# Mutating a minibinder against a RelE/ParE family toxin

A protein surface that mixes greasy and charged side chains poses two problems at once. A binder must shield the hydrocarbon from water, and it must compensate any polar group that it strips of water along the way. The largely helical site studied here, on a type II toxin-antitoxin system RelE/ParE family toxin from Flavobacteriaceae, was such a surface.

Target sequence: MEYQIQVAKEAEKDLSIAICHYKISGLEREFIEDFLYQISYLKSNPHLFQIRYRNVRKLHFNVFNYSIHYLIKGNIVYILRILSHRQEYLNKPNALKK

Starting minibinder, 87 residues: MVSIILRLLAELIFEEVKGKKGSKVTVSIMILLWNAFDDDEKEQLFELLGESLNKEELIKAVDFLAKQDKKSSKFTDKFYKRIKKEQ

Backbone model:
């Protein structure tokens, strides 16, 4: 079953910031590749990863210390945030920081 | 409006076609996404590629994608016909 991917405005901003960051060190291409690899996986296998909070699931990048935060409704995968490990810590409610 | 996913994929294909050597990882990602895209997504990708690539380059892009699908794809044949009709 193939899923449709929708990227939230917040996630588009997250992605743009990350790409811009990695341009400084010349790694933006590799970052884009990692992101797109994860997207290809989510189109086929979005249910394989644990629900972390309020139906939000998390898929970690292969190379970069980033994760895609997403949820599933029907045949649509909604990409909510794309955050580094440090950004996740700063954005978590206190109850989830454990 | 074309999704950021399609724009980023098109960027990788642009680089491959223009001779900037892609890694085996890059090629694998292109194959995985191409095979996972529905017909509408494939149409959008082709439109996006056509905005920046000349006729010769577009043929190279379609050749690359057709090579990934061993079965004769009605979709790539459609693209070849559209390129041929352009002057």

Every structure and every verdict on binding below was computed, not measured. Each round mutated the best design so far, called the reference, and was compared with it. Mutations always refer to the binder.

## Round 1: L12V and E15L

The L12V/E15L variant's predicted engagement with the target intensified. Both positions lay in helix 1. V12 kept leucine's contacts with target I32 and E33, while L15 gave up glutamate's salt bridge to target R29 but still rested against that residue. Binder I4, L9 and V25 also gained contacts. The smaller valine may have let the helix settle, or leucine may have suited arginine's hydrocarbon stem, but neither was tested alone. This variant became the reference.

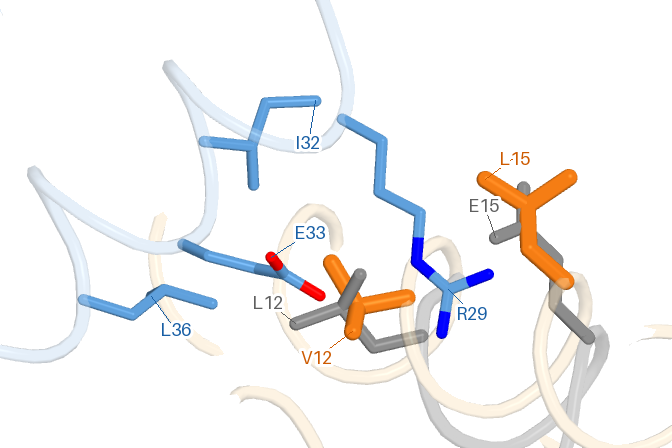
L12V and E15L beside target R29, I32, E33 and L36, with old side chains gray, new ones orange and target residues blue. Throughout, dashed lines are the polar contacts of just the one model drawn; the description keeps to bonds found in a majority of the models.

## Round 2: L32A

Carrying L32A, the modelled complex appeared less stable than the reference. In helix 2, leucine had reached target Y37 and S40, whereas alanine only grazed S40. A methyl group was probably too short to cover the tyrosine ring. The mutation was dropped.

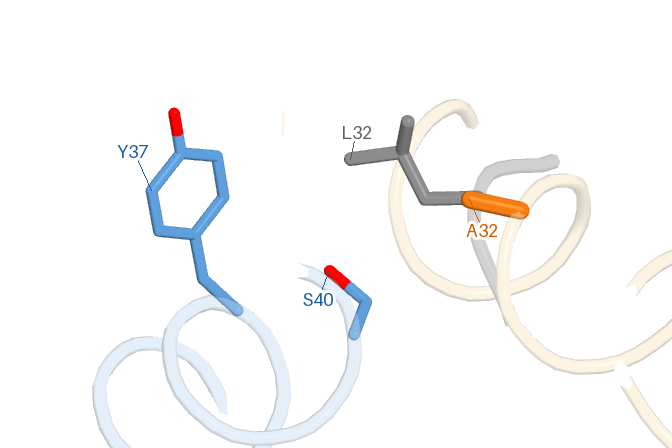
L32A with target Y37 and S40.

## Round 3: I29V and L32A

With I29V and L32A, the predicted association deteriorated sharply. In helix 2, I29 had lain against target E33 and L36, while V29 met L36 and Y37. A32 again hardly reached S40. The loss exceeded that from L32A alone, which implicated the valine, and the pair was discarded.

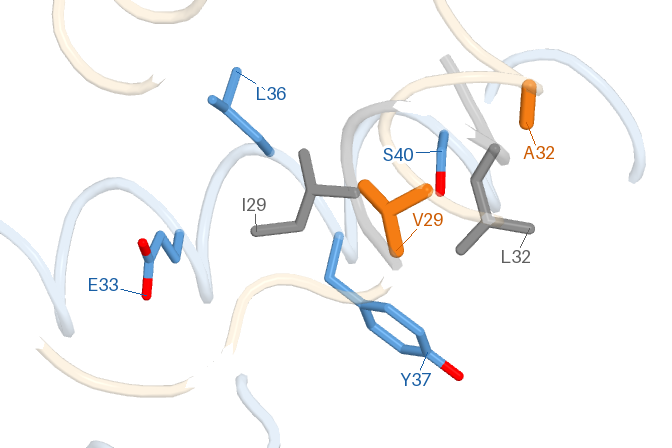
I29V and L32A with target E33, L36, Y37 and S40.

## Round 4: I29V

The I29V variant's computed engagement faded drastically. It could not be placed reliably on the target, so its contacts were unknown. Valine is only one carbon smaller than isoleucine, suggesting that a close fit against target E33 and L36 mattered. I29 stayed.

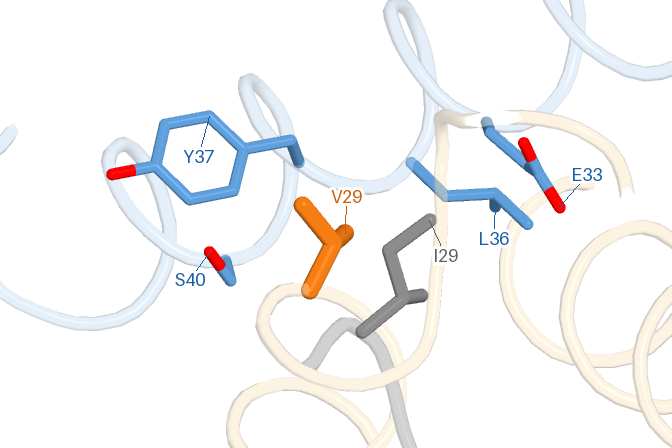
I29V, laid onto the earlier design's pose, with target E33, L36, Y37 and S40.

## Round 5: I29W

Carrying I29W, the complex was predicted to be less stable than the reference. Tryptophan kept target E33 and L36 and added Y37, but binder V25 lost touch with E33 and binder T26 lost a hydrogen bond to target R29. With both a smaller and a larger residue faring worse, shape seemed more important here than bulk. The reference stood.

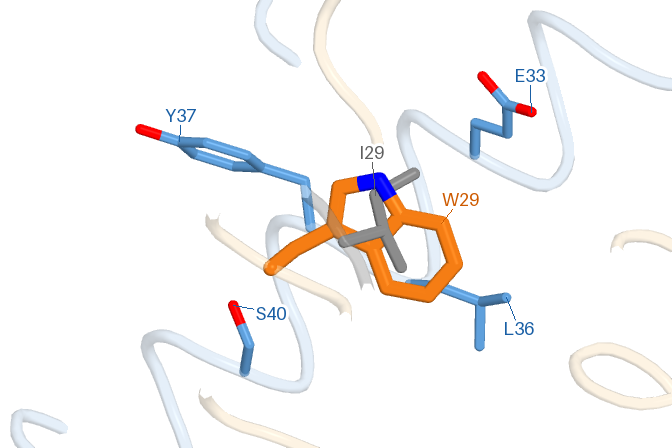
I29W with target E33, L36, Y37 and S40.

## Round 6: I5V and I59L

With I5V and I59L, the modelled association weakened greatly, and no dependable pose emerged. Binder I5, in helix 1, had nestled against target I5, V7, F35 and I39. I59, in helix 4, had made no lasting target contact. Shortening I5 may have loosened that hydrophobic cluster, although I59L could have disturbed the binder's fold. Neither was kept.

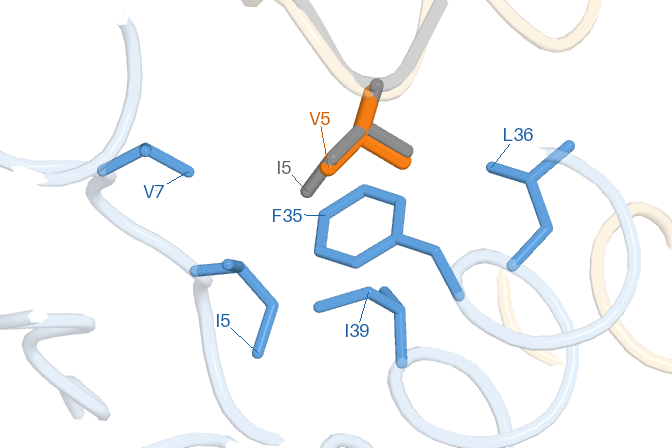
I5V with target I5, V7, F35, L36 and I39.

## Round 7: V25T and F37I

The V25T/F37I variant's predicted engagement fell steeply. In helix 2, V25 had leaned on target E33, whereas the more polar threonine only brushed Y37. In a loop, F37 had skimmed target K43, and isoleucine found no steady partner. The bond from binder T26 to target R29 also vanished. The two effects could not be separated, and both mutations were dropped.

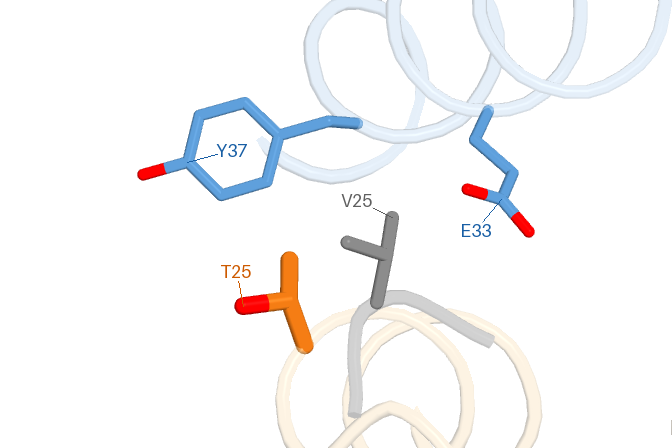
V25T with target E33 and Y37.

## Round 8: L9F

Carrying L9F, the computed complex appeared less stable than the reference. Leucine, in helix 1, had sat against target L36, which phenylalanine scarcely touched. Binder I5 also lost target F35, and binder L8 lost target I19. The rigid ring may have shifted the helix, so that a larger side chain yielded poorer packing. L9 was retained.

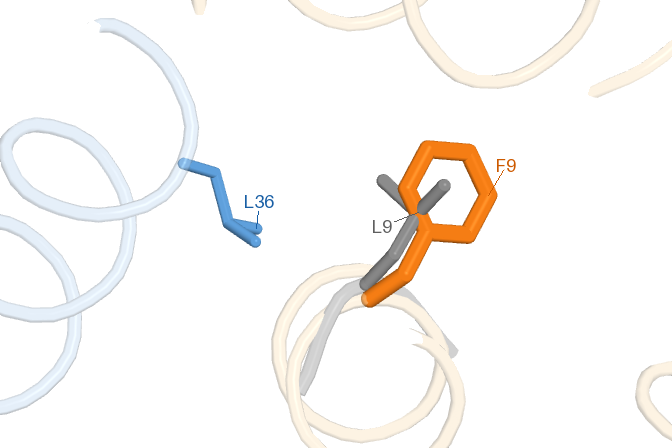
L9F with target L36.

## Round 9: L33Y

With L33Y, the predicted association improved. Leucine, in helix 2, had touched target L36, I39 and S40. Tyrosine kept L36 and S40 and added hydrogen bonding to their backbone. Elsewhere, binder K20 gained hydrogen bonds to target G26 and R29, and binder E11 met target I32, although binder I5 lost its hold on target V7, F35 and I39. A ring tipped with a hydroxyl plausibly suited this spot by offering both packing and a polar anchor. The variant became the reference.

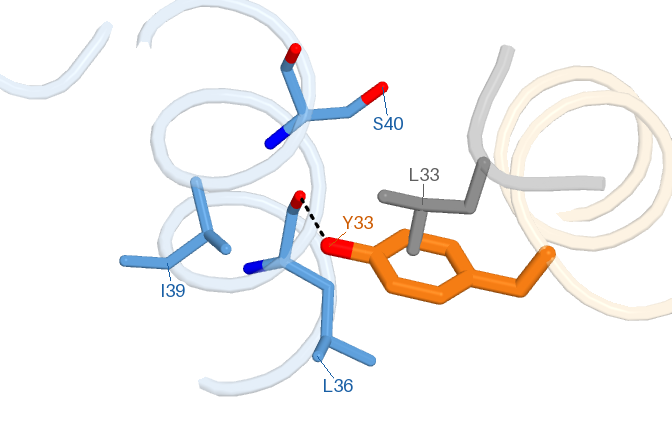
L33Y with target L36, I39 and S40.

## Round 10: T26H

The T26H variant's modelled engagement remained about steady. Threonine, in helix 2, had touched and hydrogen-bonded to target E33, while histidine lay against D34 and Y37 instead. Binder V25 lost E33, and binder K20 lost its bond to target G26. The new contacts perhaps offset these losses, but without a gain T26 stayed.

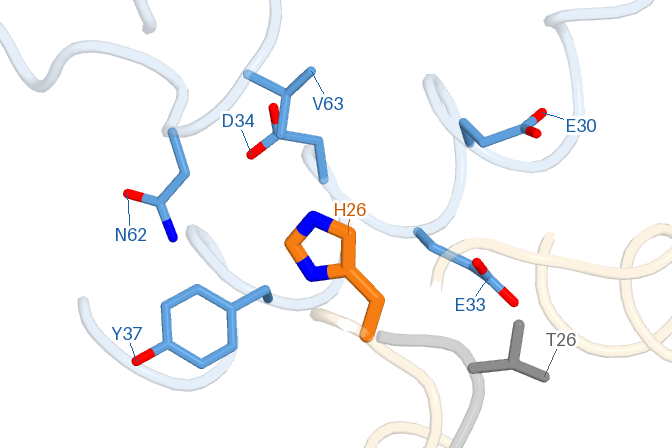
T26H, with the old binder laid onto the new pose, beside target E30, E33, D34, Y37, N62 and V63.

## Round 11: I29Y

Carrying I29Y, the predicted complex was far less stable than the reference. Tyrosine preserved isoleucine's contacts with target E33, L36 and Y37 and even hydrogen-bonded to E33. However, binder E11 lost target I32 and binder V25 lost E33. The ring may have fitted poorly, though the contacts did not explain why it fared worse than tryptophan. It was discarded.

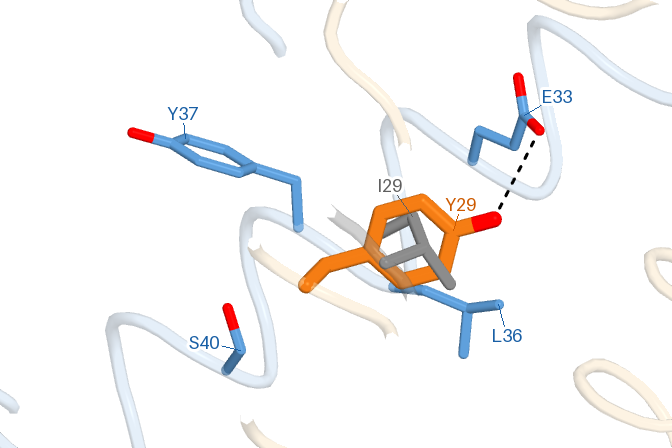
I29Y with target E33, L36, Y37 and S40.

## Round 12: G22I and I29V

With G22I and I29V, the computed association deteriorated severely, leaving no trustworthy pose. G22, in a loop, had only grazed target R29, while I29 had met E33, L36 and Y37. I29V alone had been similarly damaging on an earlier reference, so little could be learned about G22I. Neither was carried forward.

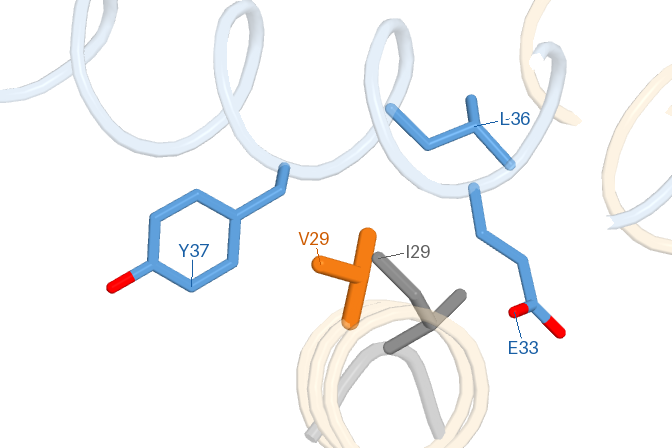
I29V, laid onto the earlier design's pose, with target E33, L36 and Y37.

## Round 13: L15R

The L15R variant's predicted engagement faded markedly. Like leucine, arginine lay against target E28 and R29, and it added a salt bridge to E28. But it also brought positive charge near target K23, and binder K20 lost its bond to target G26. Repulsion and the cost of shedding water may have outweighed the salt bridge. L15 stayed.

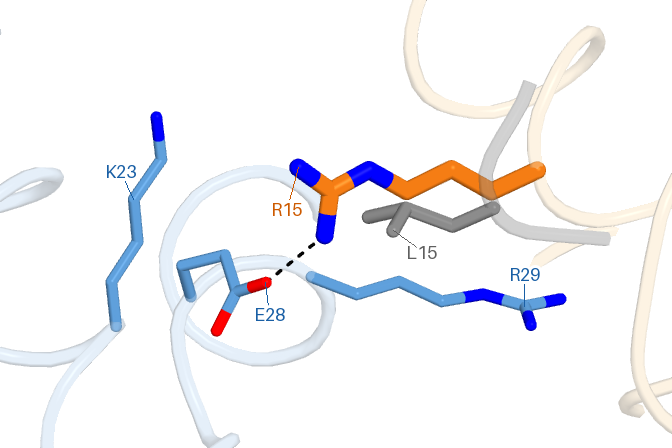
L15R with target K23, E28 and R29.

## Round 14: K20G

Carrying K20G, the modelled complex appeared less stable than the reference. This loop lysine had formed a salt bridge with target E30 and a hydrogen bond to the backbone of G26. It had also lain along target R29 and bonded to it through its own backbone. Glycine kept only a faint touch on R29, and probably made the loop floppier too. K20 was retained.

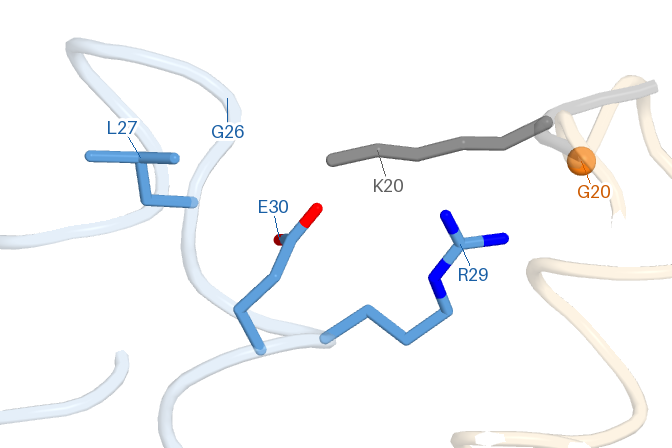
K20G with target G26, L27, R29 and E30.

## Round 15: V12T and E16K

With V12T and E16K, the predicted association worsened greatly, and the binder could not be positioned with confidence. In helix 1, V12 had contacted target I32, and E16 had formed a salt bridge with target R29. A hydroxyl beside isoleucine or a positive charge beside arginine could each have been costly. Neither was isolated or kept.

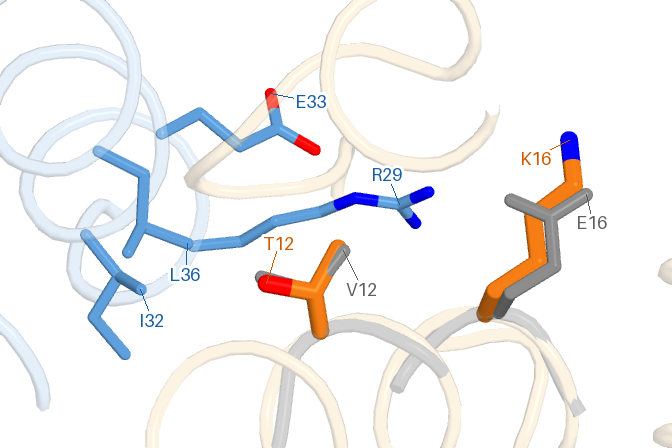
V12T and E16K, laid onto the earlier design's pose, with target R29, I32, E33 and L36.

## Round 16: E16T

The E16T variant's computed engagement intensified. Threonine replaced the salt bridge to target R29 with a hydrogen bond, and the backbone of binder K21 gained a bond to R29 as well. A short, neutral side chain may have let the arginine settle against the neighbouring loop. This variant became the reference.

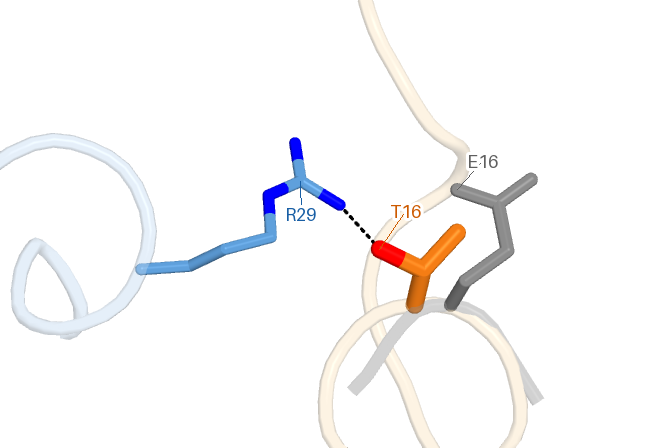
E16T with target R29.

## The resulting design

The best design overall carried L12V, E15L, E16T and L33Y. It was predicted to bind far better than the start, with a confidently modelled interface.

Final sequence: MVSIILRLLAEVIFLTVKGKKGSKVTVSIMILYWNAFDDDEKEQLFELLGESLNKEELIKAVDFLAKQDKKSSKFTDKFYKRIKKEQ

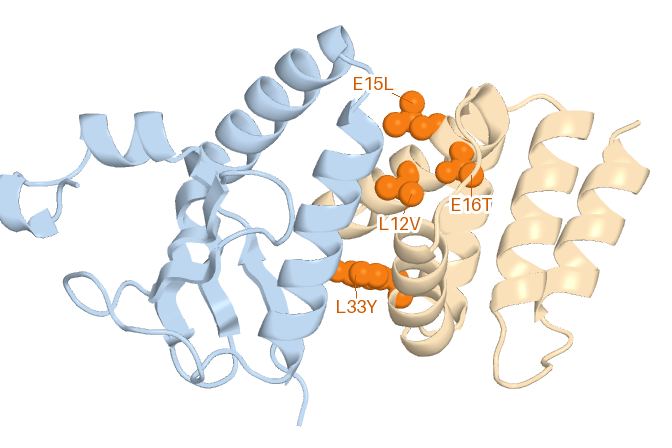
The final complex, with the target pale blue, the binder pale orange and side chains that differ from the start as orange spheres.

## What this target wants

The predictions favored aliphatic side chains over the target's hydrophobic face. In the final model, binder I4, I5, L8, L9 and V12 together covered target V7, I32, F35, L36 and I39. From helix 2, binder I29 met target E33, L36 and Y37, and L32 covered Y37. Position 29 was especially demanding, preferring isoleucine to valine, tyrosine and tryptophan. Alanine at 32 and phenylalanine at 9 were also disfavored. An aromatic was preferred at 33, where tyrosine could bond to the target's backbone, while position 26 tolerated threonine or histidine.

Around target R29, the predictions favored neutral residues at binder positions 15 and 16, leucine and threonine, with K20 reaching target G26 and E30. They argued against glycine at 20, arginine at 15 and, less certainly, lysine at 16. An added salt bridge or hydrogen bond did not by itself raise predicted binding, and appeared to help only when the side chain also suited its surroundings.